Nanobody variants against a Selenomonas VRR-NUC domain-containing protein

How does a binder cover exposed nonpolar side chains while also accommodating the charges around them? This site on a VRR-NUC domain-containing protein from Selenomonas poses that problem, with phenylalanines, a proline and a cysteine lying among arginines and acidic residues. The binder is a nanobody of 119 residues. All structures and binding effects described here, however plausible, are computed rather than measured.

Target sequence: MTEKQVERKFVKAVKEAGGLAMKFVSPGRIGVPDRIVLMPDGRIAFAEIKRPGGKLRRAQEAAHREIRTMGFPVCVIRSDTDIRTFCEFFFDA

Starting nanobody: QGQLVESGGGLVQPGGSLRLSCADAGSTFGNDGLAWYRQAPGKERELVARIRYDGGINYADFVKGRFTISRDNAKSTLYLQMNSLKPEDTAMYYCARWRLSLDSLNRYWGQGTRVTVSA

Numbering is sequential along each chain and follows no antibody scheme. Each candidate is made from the running best, initially the starting nanobody, and compared with it.

The first candidate changes Arg50 to Tyr in the binder's CDR2. The arginine hydrogen-bonds to the target backbone at Glu88, Phe89 and Phe91 and forms a salt bridge with Asp92. The predicted verdict is a loss. No reliable pose emerges, so the new contacts are unknown. Arginine probably suits the carbonyls and carboxylate at this helix end in a way that a neutral phenol cannot. Arg50 stays.

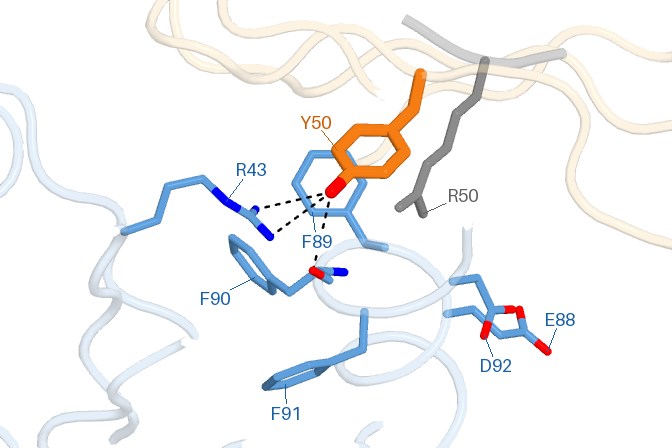
Arg50 to Tyr near target Glu88, Phe89, Phe91 and Asp92, with the old side chain gray, the new one orange and target residues blue. Only one of the repeated predictions is pictured each time, with dashes for its possible hydrogen bonds; the discussion ignores those that don't recur across predictions.

The next candidate combines Gly33 to Ala in CDR1 with Arg107 to Lys in CDR3. Gly33 only grazes target Phe89, while Arg107 packs and pairs with target Glu88 but lies near the target's positive Arg84. Due to these changes, the modelled interaction is reinforced. Ala33 rests against Phe89, and Lys107 keeps the salt bridge without the close approach to Arg84. Binder Tyr53 also gains a hydrogen bond to target Arg43. Added packing or reduced repulsion could be responsible, and both changes are carried forward.

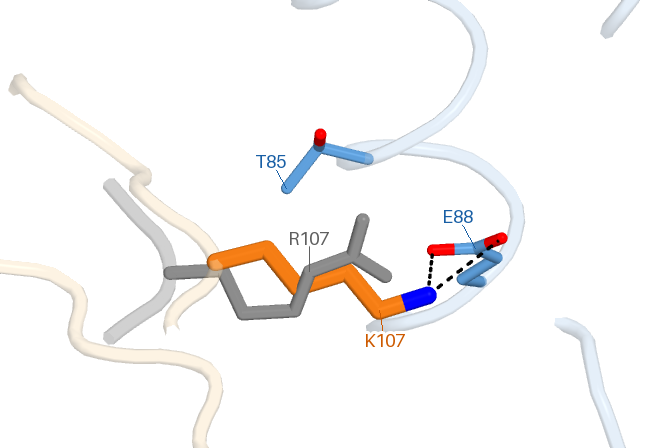
Arg107 to Lys, with target Thr85 and Glu88.

Tyr53 to Ser alters a CDR2 residue that hydrogen-bonds to target Arg43 and lies against Arg43, Phe89 and Phe90. For this variant, the predicted affinity declines. Serine retains only the Phe89 contact, and some CDR3 packing is lost too. It is probably too short to span the surface that the ring covers, and Tyr53 is kept.

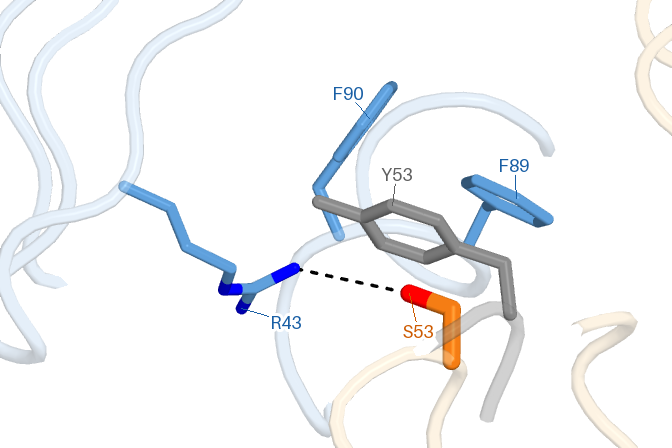
Tyr53 to Ser, with target Arg43, Phe89 and Phe90.

In CDR3, Leu102 to Ile reshapes a side chain that leans on target Arg68. In the modelled complex, this is an affinity-reducing change. A backbone hydrogen bond to Arg68 replaces the packing, and neighbouring Asp103 loses its backbone pairing and packing with target Val76. Branching closer to the backbone may disturb the loop. The running best is unchanged.

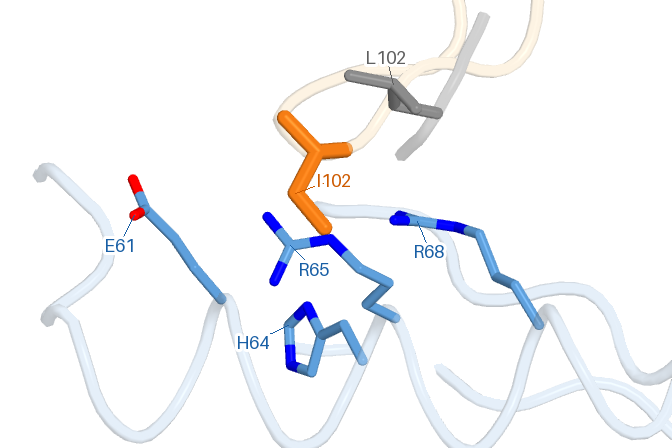
Leu102 to Ile, with target Glu61, His64, Arg65 and Arg68.

Asp103 to Val changes that CDR3 neighbour, which packs against target Cys75 and Val76 and pairs backbone to backbone with Val76. Calculations indicate that the change disfavors complex formation. Valine loses these contacts and merely brushes target Arg68, and gains elsewhere do not compensate. A branched, nonpolar residue may hold the loop poorly against the target strand. Asp103 stays.

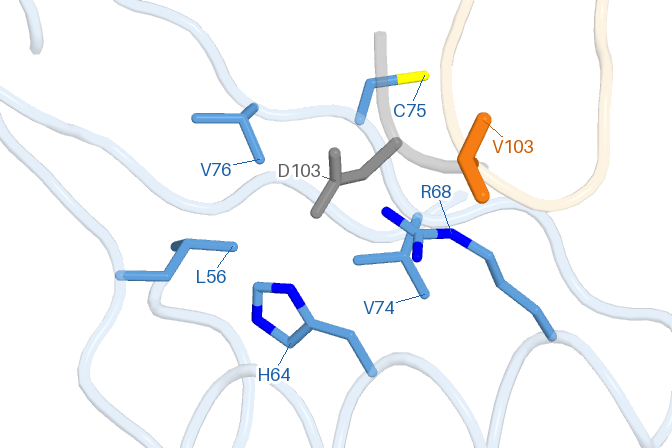
Asp103 to Val, with target His64, Arg68, Cys75 and Val76.

Leu105 to Met lengthens a CDR3 side chain nestled among target Cys75, Thr85, Phe86 and Phe89. The computed verdict is a large loss. Methionine reaches target Asp82 but leaves Phe89, the pose shifts, and binder Tyr53 and Asp54 lose their hold on target Arg43. Leucine's compact shape seems to matter here beyond its hydrophobicity, and it is retained.

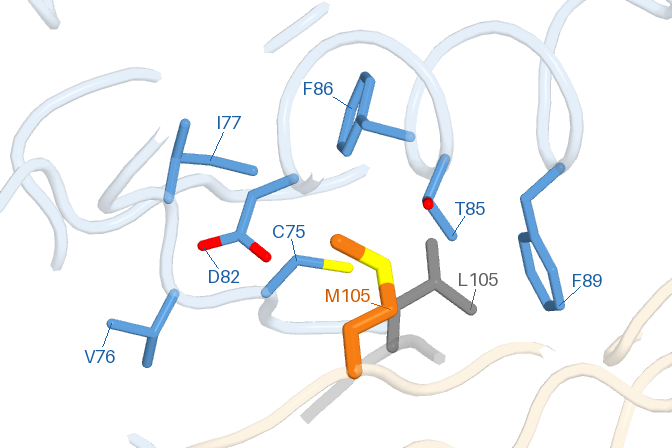
Leu105 to Met, with target Cys75, Asp82, Thr85, Phe86 and Phe89.

Another candidate joins Asn58 to Phe in CDR2 with Trp98 to Glu in CDR3. Asn58 hardly reaches target Asp92, whereas Trp98 hydrogen-bonds to target Glu88 and packs against Glu88 and Phe89. Due to this pair, the predicted interaction is severely undermined. The binder cannot be placed with confidence. Exchanging an indole for a negative charge beside Glu88 is a plausible cause, although Phe58 may contribute. Neither change is kept.

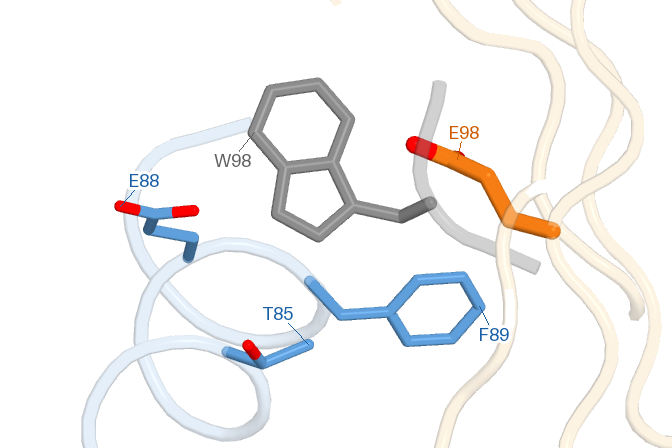
Trp98 to Glu, with target Thr85, Glu88 and Phe89.

Leu102 to Trp puts a large ring where the CDR3 leucine meets target Arg68. For this variant, the expected affinity declines. As with isoleucine, a backbone hydrogen bond to Arg68 takes the place of packing, and binder Asp103 loses target Val76. Binder Leu100 also comes off target Cys75. The recurring pattern suggests that position 102 influences how the adjacent loop sits. The candidate is dropped.

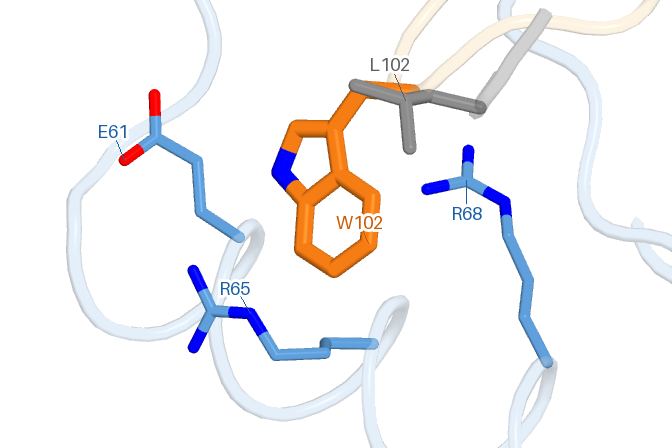
Leu102 to Trp, with target Glu61, Arg65 and Arg68.

Leu100 to Trp enlarges a CDR3 residue that rests on target Cys75. For the binder in complex with the target, this is predicted to be a strongly affinity-reducing change. There is no dependable pose to inspect, but the indole may be too large for the space. Leu100 stays.

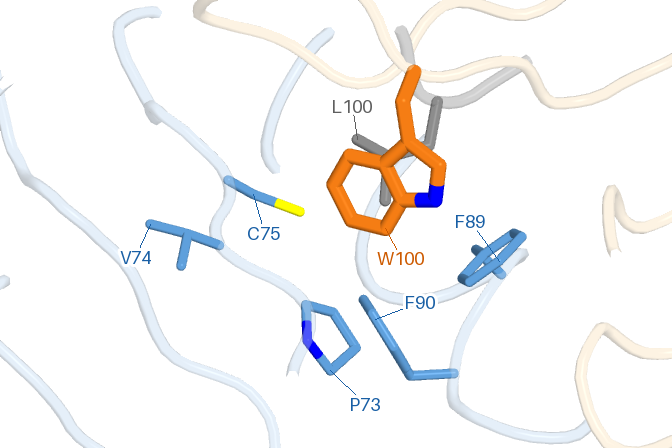
Leu100 to Trp, with target Pro73, Cys75, Phe89 and Phe90.

The following candidate carries Ala33 to Pro in CDR1, Gly56 to Arg in CDR2 and Leu102 to Gly in CDR3. Ala33 touches target Phe89, Gly56 has no lasting contact, and Leu102 lies against target Arg68. Calculations indicate that the combination favors complex formation. Pro33 still meets Phe89, Arg56 finds no consistent partner, and Gly102 only skims Arg68 and Val74. Elsewhere, binder Leu100 gains target Phe89, and binder Arg52 trades its proximity to target Arg43 for packing on Asp92, although Tyr53 and Asp54 of the binder lose polar links to Arg43. The contacts single out no cause. All three changes enter the running best.

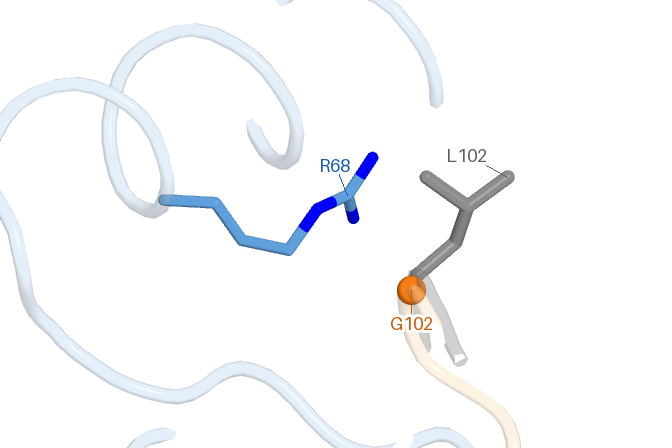
Leu102 to Gly, with target Arg68.

Ser101 to Glu adds a charge at a CDR3 position with no persistent target contact. The predicted verdict is neutral. Glutamate likewise finds no partner, which probably explains why it matters little, even though binder Tyr53 picks up a backbone hydrogen bond to target Arg43. The running best keeps Ser101.

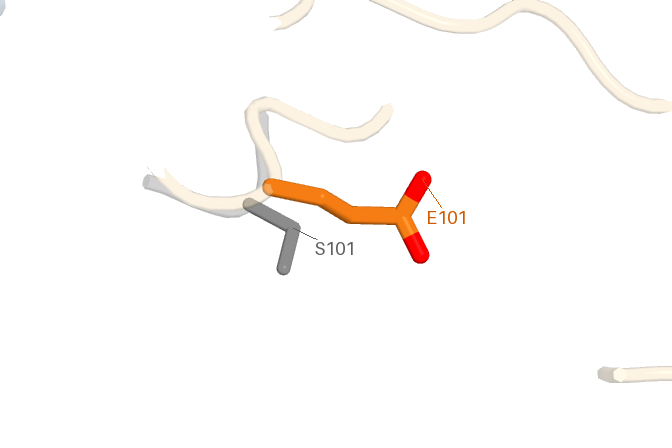
Ser101 to Glu, with no target residue near enough to be drawn.

Pro33 to Gly restores the original CDR1 residue where proline packs against target Phe89. Due to this change, the computed interaction is reinforced. Glycine scarcely touches Phe89, but binder Tyr53 regains its hydrogen bond to target Arg43. Binder Arg52 forms a salt bridge with target Asp41, while leaving Asp92 and again nearing Arg43. The benefit may be indirect, with glycine letting CDR2 settle differently. Gly33 is carried forward, and the earlier joint gain probably owes more to Arg56, Gly102 or both than to proline.

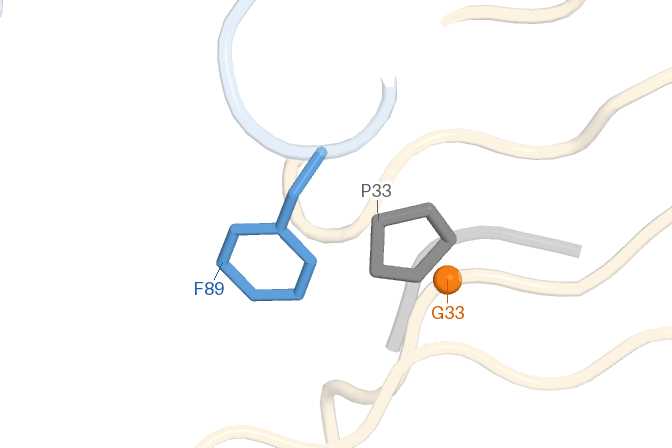
Pro33 to Gly, with target Phe89.

Gly102 to Ile and Leu105 to Phe come together in CDR3. Gly102 lightly touches target Arg68 and Val74, and Leu105 sits among target Cys75, Thr85, Phe86 and Phe89. For this variant, the predicted affinity declines sharply, and no trustworthy pose is found. Either change could be at fault, since isoleucine at 102 and a different shape at 105 have each fared poorly alone. Both are discarded.

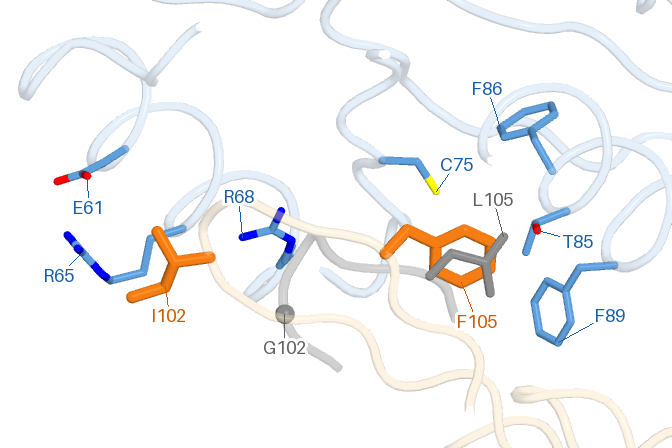
Gly102 to Ile and Leu105 to Phe, with target Arg68, Cys75, Thr85, Phe86 and Phe89.

Asp54 to Gln removes a CDR2 charge that forms a salt bridge with target Arg43 but also lies close to target Asp41. In the modelled complex, this is an affinity-enhancing change. Glutamine packs along Arg43, and binder Arg50, Arg52 and Tyr53 gain packing on target Glu88, Asp92 and Met39, respectively. Some contacts go, including the salt bridge from Arg52 to Asp41. A neutral amide probably suits this mixed-charge patch because Asp41 does not repel it. Gln54 joins the running best.

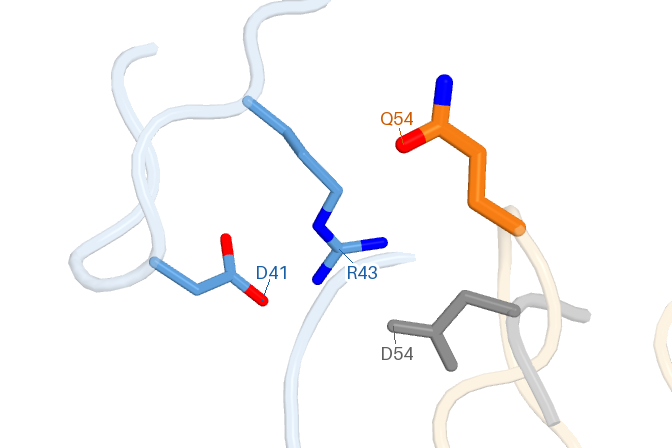
Asp54 to Gln, with target Asp41 and Arg43.

Arg52 to Leu in CDR2 is paired with Gly102 to Leu in CDR3. Arg52, though near target Arg43, hydrogen-bonds to the target's Phe90 backbone and lies against Phe91 and Asp92. Gly102 grazes target Arg68 and Val74. Calculations indicate that the pair strongly disfavors complex formation. Leu52 keeps the packing without the hydrogen bond, and Leu102 rests on Arg68. Binder Tyr53 and Arg56 stop packing against Arg43, and Arg56 gains a salt bridge with Asp92. Losing the hydrogen bond may outweigh any relief from repulsion, but Leu102 could share the blame. Neither is adopted.

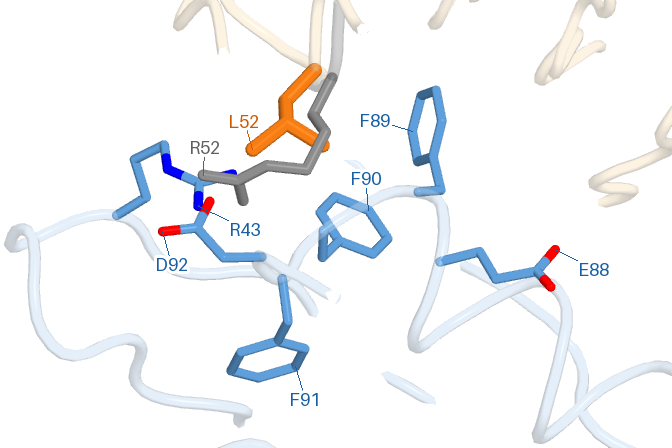
Arg52 to Leu, with target Arg43, Phe90, Phe91 and Asp92.

Asp103 to Tyr replaces a CDR3 residue that by now has a hydrogen bond to target His64 and a salt bridge with Arg68, besides its contacts with Cys75 and Val76. The computed verdict is a large loss. Tyrosine preserves the Val76 contacts and reaches target Leu56, but gives up His64, Arg68 and Cys75. Together with the valine result, this suggests that a small carboxylate fits here better than added nonpolar surface. Asp103 remains.

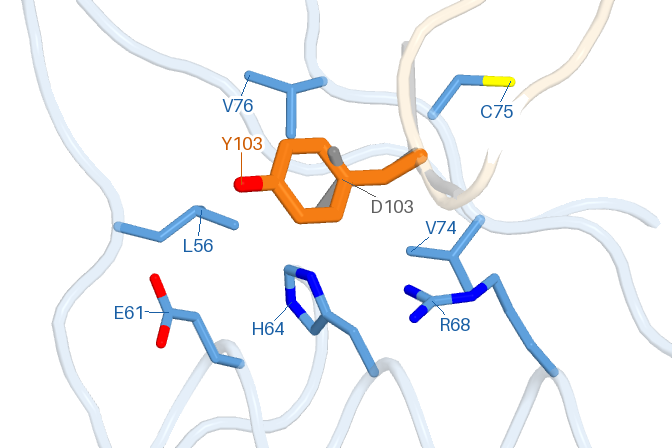
Asp103 to Tyr, with target Leu56, His64, Arg68, Cys75 and Val76.

A further candidate combines Tyr53 to Arg and Arg56 to His in CDR2 with Leu105 to Asn in CDR3. Tyr53 covers target Met39, Arg43, Pro73, Phe89 and Phe90, with backbone hydrogen bonds to Arg43 and Phe89. Arg56 lies against target Asp41 and Arg43, forming a salt bridge with the former, and Leu105 contacts target Cys75, Thr85 and Phe89. Due to these changes, the predicted interaction is badly undermined, leaving no credible pose. Polar replacements on nonpolar surfaces and a weakened charge pair are all possible causes that cannot be separated. None is kept.

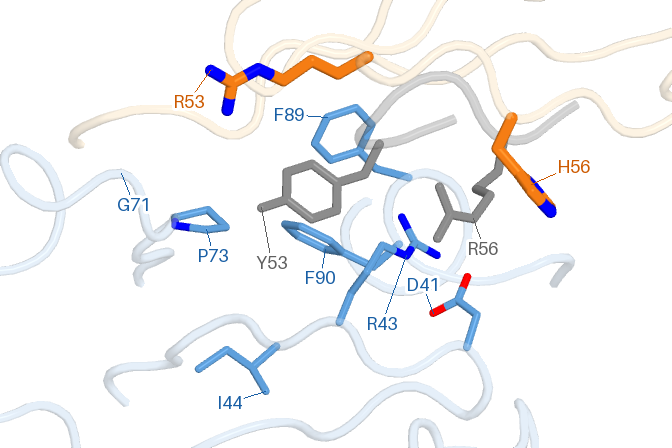
Tyr53 to Arg and Arg56 to His, laid onto the earlier design's pose, with target Asp41, Arg43, Pro73, Phe89 and Phe90.

The best design overall is the candidate that introduces Gln54. It differs from the start by Asp54 to Gln, Gly56 to Arg, Leu102 to Gly and Arg107 to Lys. It is predicted to bind far better than the starting nanobody, and its interface is modelled with confidence.

Final nanobody: QGQLVESGGGLVQPGGSLRLSCADAGSTFGNDGLAWYRQAPGKERELVARIRYQGRINYADFVKGRFTISRDNAKSTLYLQMNSLKPEDTAMYYCARWRLSGDSLNKYWGQGTRVTVSA

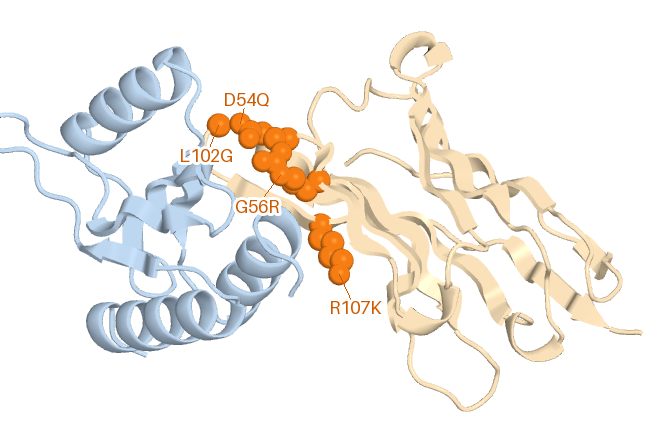
The whole final complex, with the target pale blue, the binder pale orange and side chains that differ from the start as orange spheres.

The predictions favor a binder that covers target Phe89 and the nearby Pro73, Cys75 and Phe90 with closely fitted side chains: tyrosine at 53, leucines at 100 and 105, and probably tryptophan at 98. Around that core, they favor arginine at 50, and probably at 52, to hydrogen-bond with the target's C-terminal backbone, and aspartate at 103 to meet target His64 and Arg68 while its backbone pairs with Val76. Neutral glutamine is preferred to aspartate at 54, and glycine to proline at 33. Binder Arg56, facing target Asp41, Lys107, facing target Glu88, and Gly102 all belong to favored combinations, though none is tested alone.

The predictions argue against shrinking binder Tyr53, enlarging Leu100, reshaping Leu105, placing isoleucine or tryptophan at 102, or trading the charges at 50 and 103 for aromatic or nonpolar side chains.